The target is the OCT domain of the GTPase Obg from Lactobacillus johnsonii: YKKPEDEGFKVERTGEHSFVVTGNKLERLVQRTNLDHTDGIMLLARKLKRLGVDEALRENGAVTGDDVSIADFTFEFVD

The starting binder is an antibody Fv: VH: QVQLQESGPGLVKPSQTLSLTCSFSGFSLTGRNDGVGWIRQPSGKGLEWLAYIYSSGNTYYNPSLKSRLTISKDTSKNQVSLKITSVTAADTAVYFCARVLHRVPGYWGQGTLVTVSS VL: DIQMTQSTSSLSASVGDRVTITCRASQRLSNSLAWYQQKPGKAVKLLIYYVSTLRSGVPSRFSGSGSGTDYTLTISSLQQEDFATYFCQQTYDYPLTFGQGTKLEIK

Predicted structure:
């Protein structure tokens, strides 16, 4: 049997300098991470890079300094 | 382009309320860690954090001024306001507003000078 | 409250010099440290956050390092435009606090 692709994500431009990334697993990852502490934010950034989010943002025209939102969290794209 | 501009009265008499407005553009307050805050700098001195307000409406105040500070936002106008009650000469400073992502003020306005004097 | 101390209030240096500015916290910060540049008449500029993450548009000659309670900002080859006042700030816990600043002047 075959499972739906829960690991997929989409990148959408929402403005000249802003993007949103949606996807069930990524949104759950953001929601489960303790983002009240810098260590949690840095860990999330490493996980997103490993999952190909940075590359997908770059392919969609993101440049360093652009806003990226996943679920209810916003960060700055750093290439 | 992220931009923030402070506006204020310039001169305030002791015991009055100081009201400041930050008008901003180039970003929306969308994430829970996205906010606007106020920092001040007395002439020739260091920077002092005053208050943050986040998109959720959660507020954080410097406890040394807490009972005197009120921060609020009007998202329909892209504005954040700060009030400081019962001002004294110690409140004379340049006041900056800034966009904050998770406690870090990454974009700052040019600042507005407020002088408290009789 | 977390106290941030920049023990040097003023430094003199020449263009091309390697400059190091230090900052000490009264407790461990767990990577929650930022550096700012201030020039008269200009907006304060964030240079580095999370100890060593360089802000977009900041020249690579700027770097940050440190851990625990001791942190440094380094300018590897000083340029004319780098003469300014530099502040550290902890972002670990409220109330958020800044160091007193280090003014970098032309020798």
């Amino acid at each position: 049997y075959k499972k739906p692709e829960d690991e997929g994500f989409k990148v959408e431009r929402t403005g000249e300098h802003s993007f949103v990334v949606t996807g069930n697993k990524l949104e759950r990852l953001v929601q489960r991470t303790n983002l009240d502490h810098t260590d949690g934010i840095m860990l999330l950034a490493r996980k997103l890079k490993r999952l190909g989010v940075d590359e997908a943002l770059r392919e969609n025209g993101a440049v360093t300094g652009d806003d990226v939102s996943i679920a209810d969290f916003t960060f700055e794209f750093v290439d | 382009q992220v931009q923030l501009q402070e506006s204020g009265p310039g001169l305030v008499k002791p015991s009055q309320t100081l009201s400041l407005t930050c008008s901003f553009s180039g970003f929306s307050l969308t994430g829970r860690n996205d906010g606007v805050g106020w920092i001040r700098q007395p002439s020739g001195k260091g920077l002092e954090w005053l208050a943050y307000i986040y998109s959720s409406g959660n507020t954080y105040y410097n406890p040394s001024l807490k009972s005197r500070l009120t921060i609020s936002k009007d998202t329909s106008k892209n504005q954040v306001s700060l009030k400081i009650t019962s001002v004294t000469a110690a409140d004379t400073a340049v006041y900056f507003c800034a966009r904050v992502l998770h406690r870090v003020p990454g974009y700052w306005g040019q600042g507005t000078l407020v002088t408290v004097s009789s | 409250d977390i106290q941030m101390t920049q023990s040097t209030s003023s430094l003199s240096a020449s263009v091309g010099d390697r400059v190091t500015i230090t900052c000490r916290a009264s407790q461990r910060l767990s990577n929650s440290l930022a550096w700012y540049q201030q020039k008269p008449g200009k907006a304060v500029k964030l240079l580095i956050y999370y100890v060593s993450t360089l802000r977009s548009g900041v020249p690579s000659r700027f770097s940050g390092s440190g851990s625990g309670t001791d942190y440094t900002l380094t300018i590897s080859s000083l340029q004319q435009e780098d003469f300014a006042t530099y502040f550290c700030q902890q972002t670990y816990d409220y109330p958020l606090t800044f160091g007193q600043g280090t003014k970098l002047e032309i020798k």

The site has two main parts. Target residues L35 to M42, a loop and helix, meet the light chain and CDR-H3. The strands around target D67 and F73 to E76 meet CDR-H1, CDR-H3 and CDR-L2. Binder residues are marked heavy or light and numbered sequentially along each chain. Every structure and binding outcome here is computed, and none is measured. Each step mutates the best design so far, called the reference.

What does light N31R+S32D+R55K do? It gives a predicted gain and becomes the reference. Light R31 trades a hydrogen bond to target D39 for packing on T38. Light D32 keeps serine's bond to target T38, adds one to its backbone and rests against H37, while light K55 retains the salt bridge to target E76. A carboxylate is a good partner for backbone NH groups near the start of a helix, which may help, though no mutation is isolated.

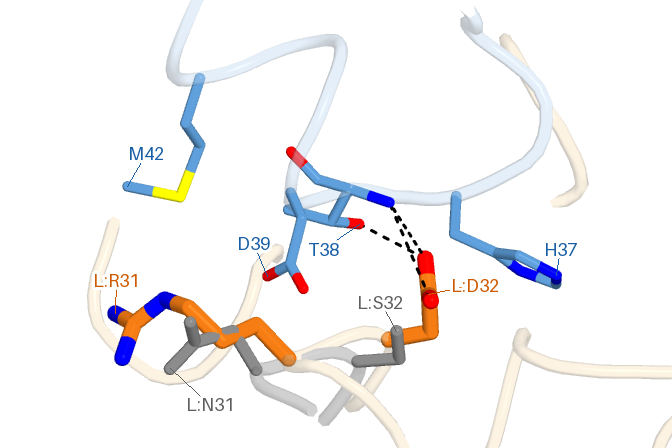
Light N31R+S32D beside target H37, T38, D39 and M42, with old side chains gray, new ones orange and target residues blue. Dashes in these pictures mark polar contacts in a single prediction; some don't hold up in repeat predictions, and the text doesn't count them.

How does light S30K+Y92T fare? The predicted loss is large, so the reference stands. Light K30 loses serine's hydrogen bond to target D39, despite its complementary charge. Light T92 gives up tyrosine's packing on target H37, probably because it is too short.

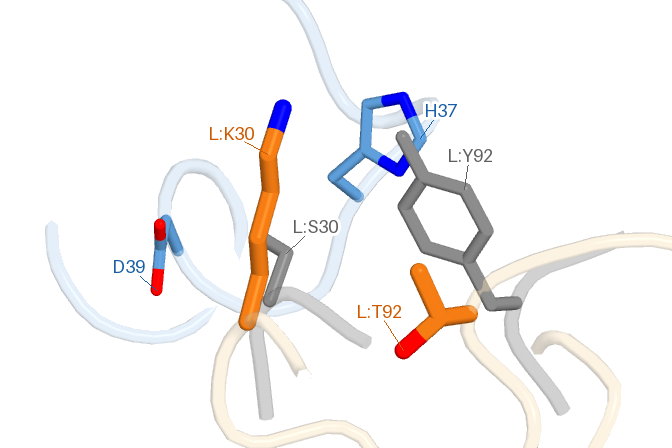
Light S30K+Y92T beside target H37 and D39.

What about heavy R103H with light S30H+Y50I? This is a large predicted loss, with no reliable bound structure. In the reference, heavy R103 bonds to the backbone of target D36, light S30 bonds to target D39, and light Y50 covers target T38 and I41. Histidine may lack arginine's reach, and isoleucine tyrosine's broad face.

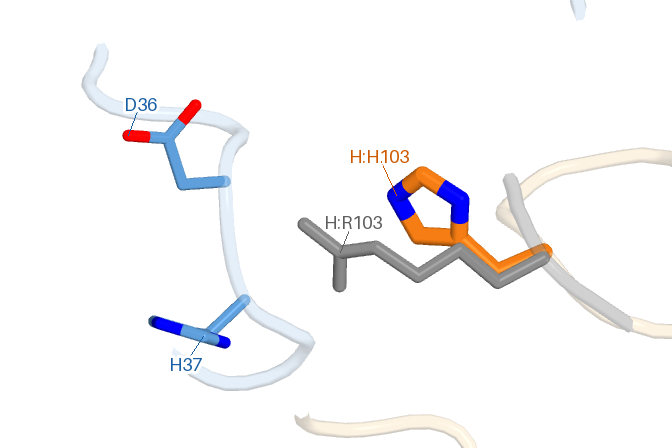
Heavy R103H laid onto the reference pose, near target D36 and H37.

What follows from heavy L101Y+Y107F with light D32M? A large predicted loss follows, and the binder cannot be placed with confidence. Methionine cannot reproduce the hydrogen bonds of light D32 to target T38, and a ring at heavy 101 may crowd target T74. Heavy Y107 has little contact to lose.

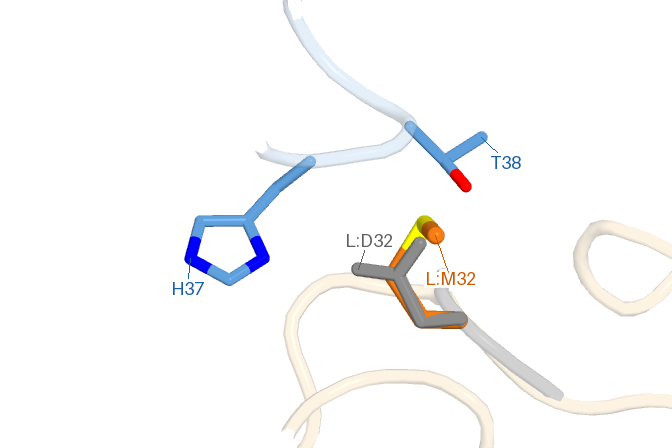
Light D32M laid onto the reference pose, near target H37 and T38.

Where does light R31N+T53I lead? It leads to a predicted gain, and both mutations are kept. The restored light N31 gives up arginine's packing on target M42 but bonds to T38 through its own backbone. Light I53 only grazes target M42 and V78, so the contacts explain little of the gain.

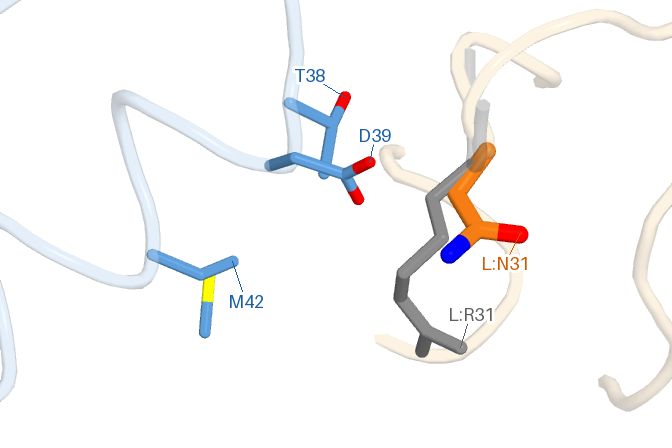
Light R31N beside target T38, D39 and M42.

What happens with heavy L101M+H102D? The step is a large predicted loss and yields no dependable pose. In the reference, heavy L101 lies against target T74 and F75, while heavy H102 bonds to the backbone of target L35 and D36 and touches I41. Changing both may loosen the hold on both parts of the site.

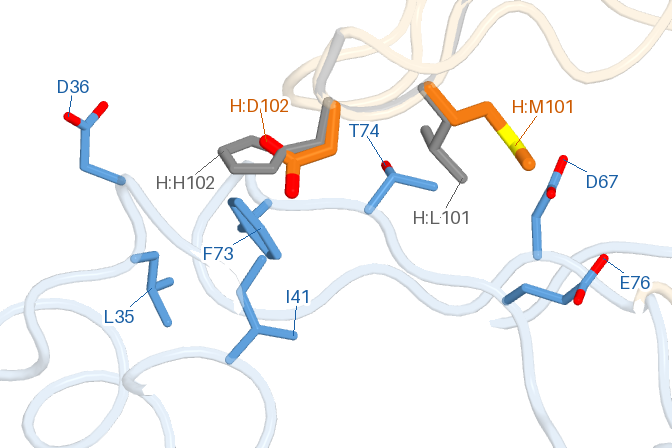
Heavy L101M+H102D laid onto the reference pose, near target L35, D36, I41 and T74.

And heavy N33G with light D32S+D93E? Here too the predicted loss is large and the placement uncertain. Glycine removes the heavy N33 side chain, which lies along target F73 and T74 and bonds to the T74 backbone. Serine probably makes fewer of light D32's bonds to target H37 and T38. Light D93 has no lasting contact.

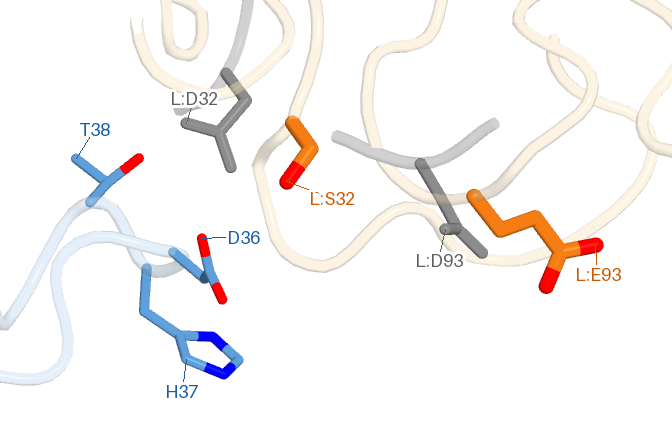
Light D32S+D93E beside target D36, H37 and T38.

How does heavy L101M do alongside light D32Q? It brings a large predicted loss, without a trustworthy pose. Glutamine is longer than aspartate and neutral, so it may fit poorly at target H37 and T38. Methionine could also disturb the packing on target T74 and F75, and this step cannot separate the two.

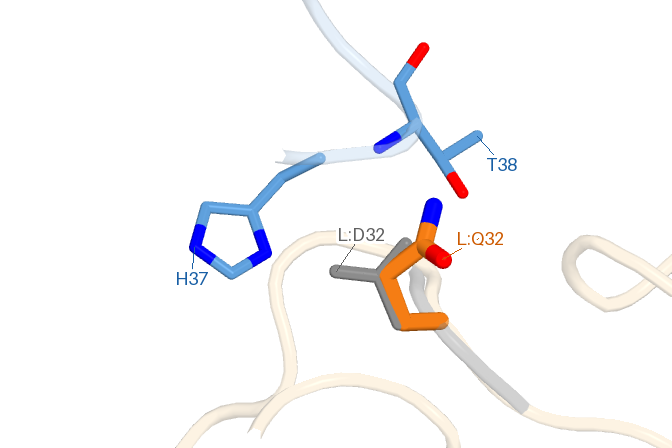
Light D32Q laid onto the reference pose, near target H37 and T38.

What comes of heavy D34V+L101M with light V51A? A predicted gain makes this the new reference. Heavy V34 packs against target T74, where aspartate made no steady contact, and heavy M101 keeps leucine's contacts with target T74 and F75. Light A51 stays off the target. Valine plausibly suits the threonine methyl group, and methionine is evidently tolerated in this setting.

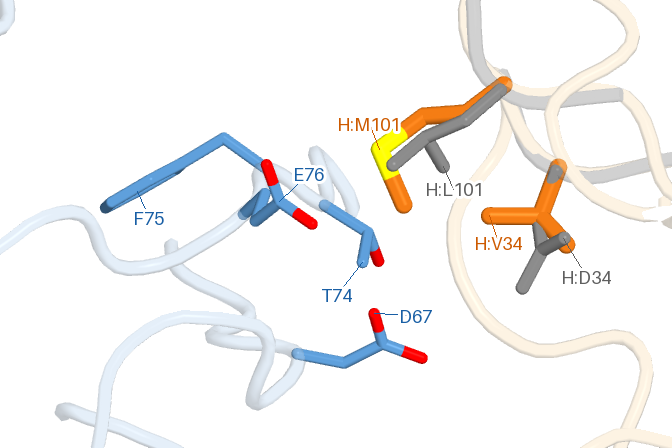
Heavy D34V+L101M beside target D67, T74, F75 and E76.

What would you expect of light S30G+Y50D? It is a large predicted loss, with no convincing complex. Light S30 only brushes the target, whereas light Y50 rests on target T38 and I41. Replacing that ring with a small charged group beside a nonpolar patch is the likelier cause.

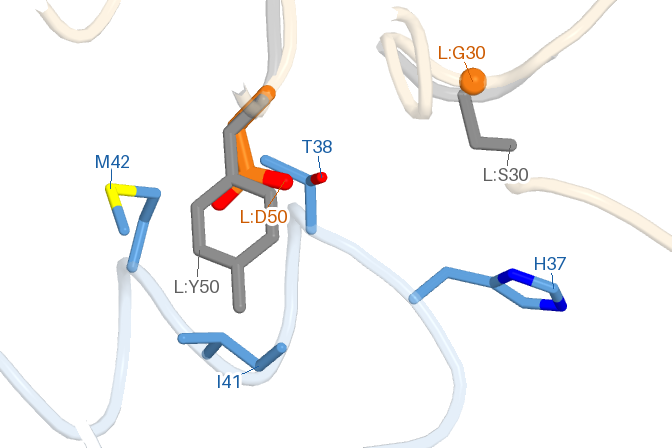
Light S30G+Y50D laid onto the reference pose, near target H37, T38, I41 and M42.

How about heavy N33Q with light D32L? The pair produces a large predicted loss and an unresolved pose. Glutamine's extra carbon may misplace the amide that bonds to the backbone of target T74. Leucine resembles aspartate in shape, but its side chain cannot hydrogen bond to target H37 or T38.

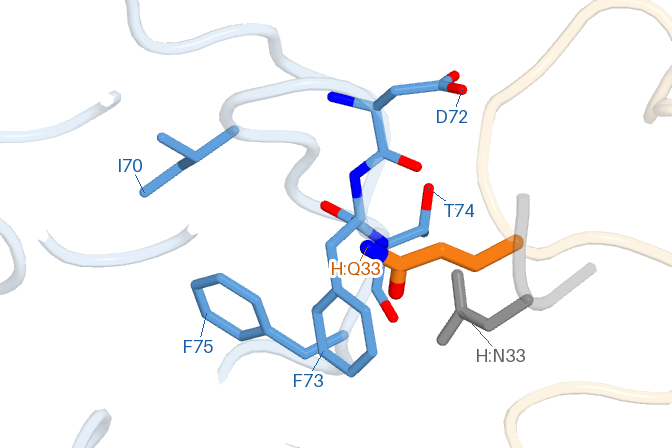
Heavy N33Q laid onto the reference pose, near target D72, F73 and T74.

What is the effect of heavy N33T with light I53V+Y92Q? The effect is a large predicted loss. Heavy T33 still bonds to the backbone of target T74 but no longer packs against that residue. Light V53 loses isoleucine's contact with target M42, and light Q92 scarcely reaches target H37. Heavy H102 also shifts its bonding from the backbone of target L35 and D36 to that of T74.

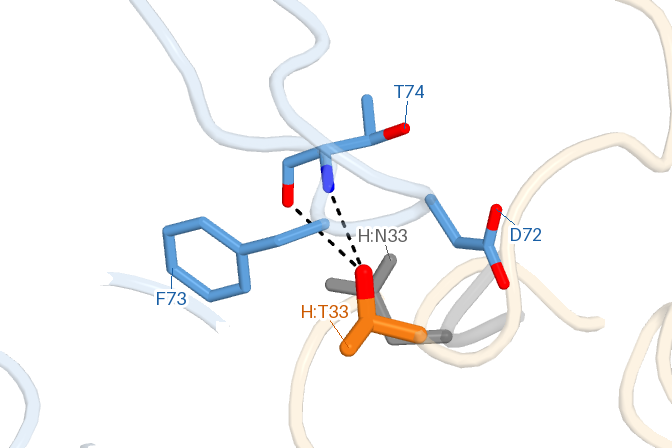
Heavy N33T beside target D72, F73 and T74.

Where does heavy N33E+R103W with light K55G take us? It ends in a large predicted loss, with no credible binding arrangement. The replaced residues supply hydrogen bonds to the backbone of target T74 and D36 and a salt bridge to E76. All three mutations also make the binder more negative, which may suit this acidic site poorly.

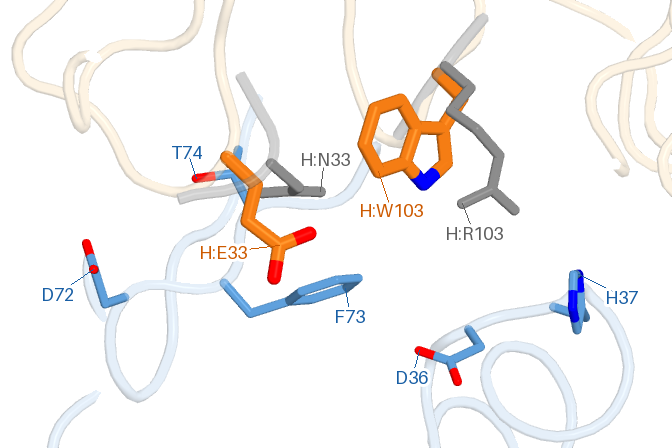
Heavy N33E+R103W laid onto the reference pose, near target D36, H37, D72 and T74.

What does heavy R32K+N33A with light I53L give? A large loss is predicted. Heavy K32 still touches target D72 but loses the backbone bonds to A71 and D72, and heavy A33 lets go of target F73 and T74. Light L53 preserves the contact with target M42, which points to the heavy mutations as the likelier cause.

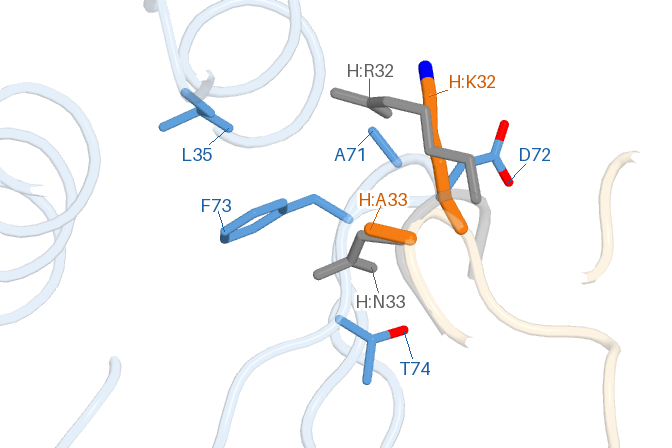
Heavy R32K+N33A beside target A71, D72, F73 and T74.

How does heavy H102D+G106R with light L33F turn out? It yields a predicted gain, and all three mutations carry forward. Heavy D102 loses histidine's bonds to target L35 and D36 but still touches I41. Heavy R106 adds a salt bridge to target E76, heavy R32 regains one to target D72, and light F33 makes no steady contact. The salt bridges may outweigh the lost bonds. Heavy M101 and D102 gave a predicted loss together earlier, so their effect appears to depend on the surrounding sequence.

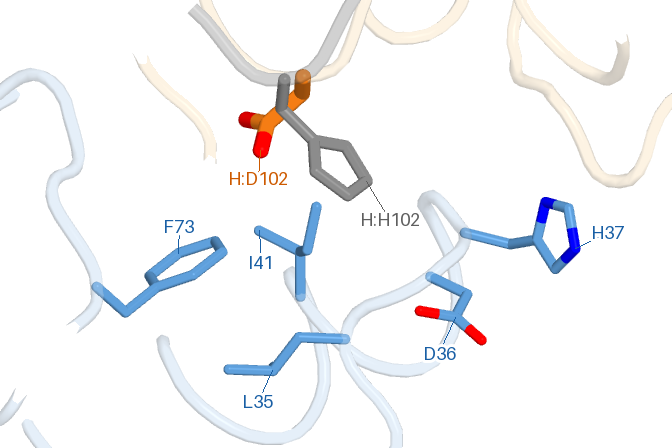
Heavy H102D beside target L35, D36, I41 and F73.

What happens with heavy T30S+D102Y+Y107H? The result is a large predicted loss. Heavy Y102 extends the packing from target I41 to L35, F73 and F75. Meanwhile heavy S30 loses the backbone bond to target T74, and heavy H107 loses a faint contact with target G65. The contacts do not readily explain a loss this large.

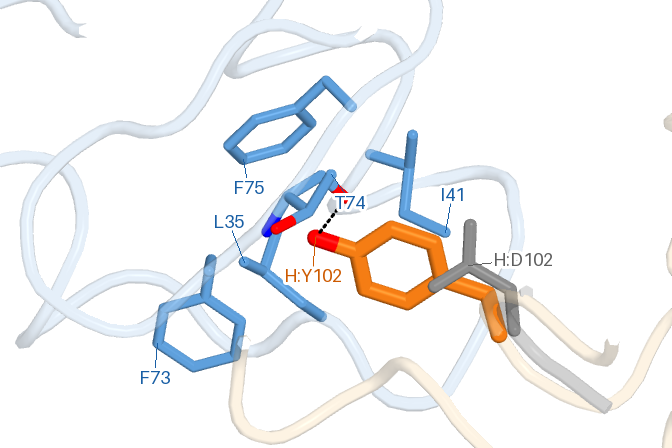
Heavy D102Y beside target L35, I41, F73 and F75.

And heavy N33G with light S30Y+D32S? This step gives a large predicted loss and no reliable pose. It repeats two mutations from an earlier loss, again threatening the bonds to target T74, H37 and T38. The bulky light Y30 replaces a serine that only skims the target, and its own effect cannot be separated.

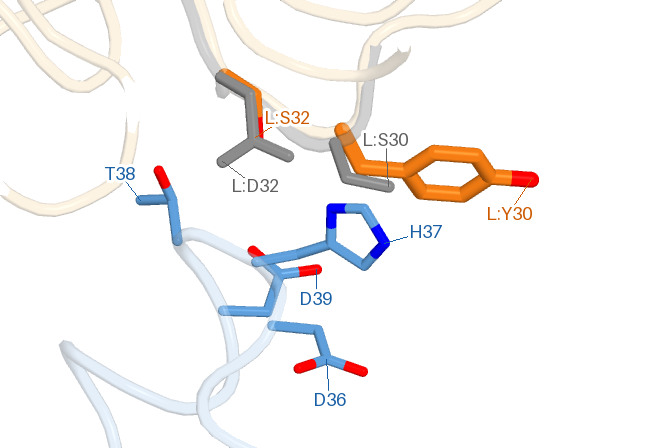
Light S30Y+D32S laid onto the reference pose, near target H37, T38 and D39.

What about heavy N33D+R103K+R106P? The predicted loss is large, and the binder's position is uncertain. Heavy P106 cannot form the salt bridge to target E76, heavy D33 brings negative charge near target D72, and heavy K103 may not reproduce arginine's bond to the backbone of target D36.

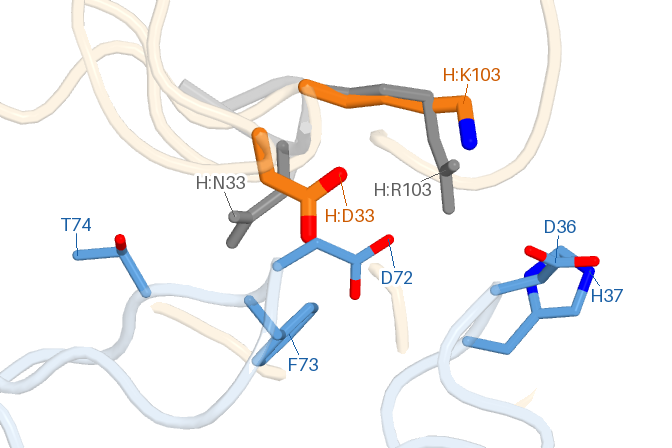
Heavy N33D+R103K laid onto the reference pose, near target D36, D72, F73 and T74.

The best design carries heavy D34V+L101M+H102D+G106R and light S32D+L33F+V51A+T53I+R55K. It shows a large predicted gain over the start, with a confidently modelled interface.

Its sequence is: VH: QVQLQESGPGLVKPSQTLSLTCSFSGFSLTGRNVGVGWIRQPSGKGLEWLAYIYSSGNTYYNPSLKSRLTISKDTSKNQVSLKITSVTAADTAVYFCARVMDRVPRYWGQGTLVTVSS VL: DIQMTQSTSSLSASVGDRVTITCRASQRLSNDFAWYQQKPGKAVKLLIYYASILKSGVPSRFSGSGSGTDYTLTISSLQQEDFATYFCQQTYDYPLTFGQGTKLEIK

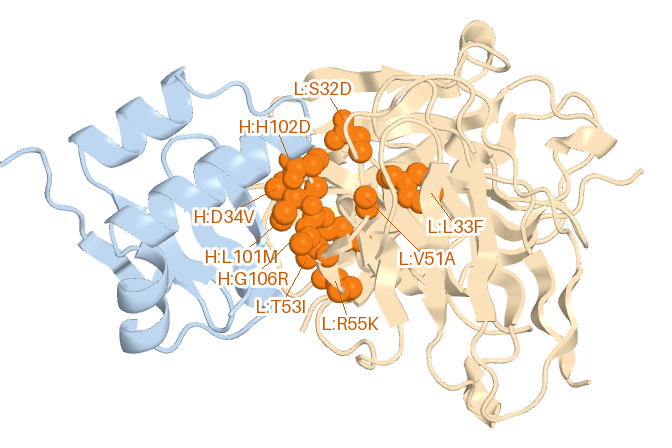
The final complex, with the target pale blue, the binder pale orange and side chains that differ from the start as orange spheres.

So what does this target want? At target H37 and T38, the predictions favor a short hydrogen-bond acceptor, light D32, supported by light N31. They favor aromatic faces nearby, light Y92 on target H37 and light Y50 on target T38, I41 and M42, with the long heavy R103 reaching the backbone of target D36. Along target D72 to F75, they favor hydrogen bonding from heavy T30, R32 and the short amide of N33, with nonpolar packing from heavy V34 and M101. The target's acids take positive partners: heavy R99 for D67, heavy R32 for D72, and heavy R106 and light K55 for E76.

The predictions disfavor replacing heavy N33 or R103, or light D32, Y50 or Y92. Every step that does so is a large predicted loss, although each includes other mutations. They also argue against removing the positive charges beside target E76, and against assuming that more packing, as with tyrosine at heavy 102, is enough to improve a design.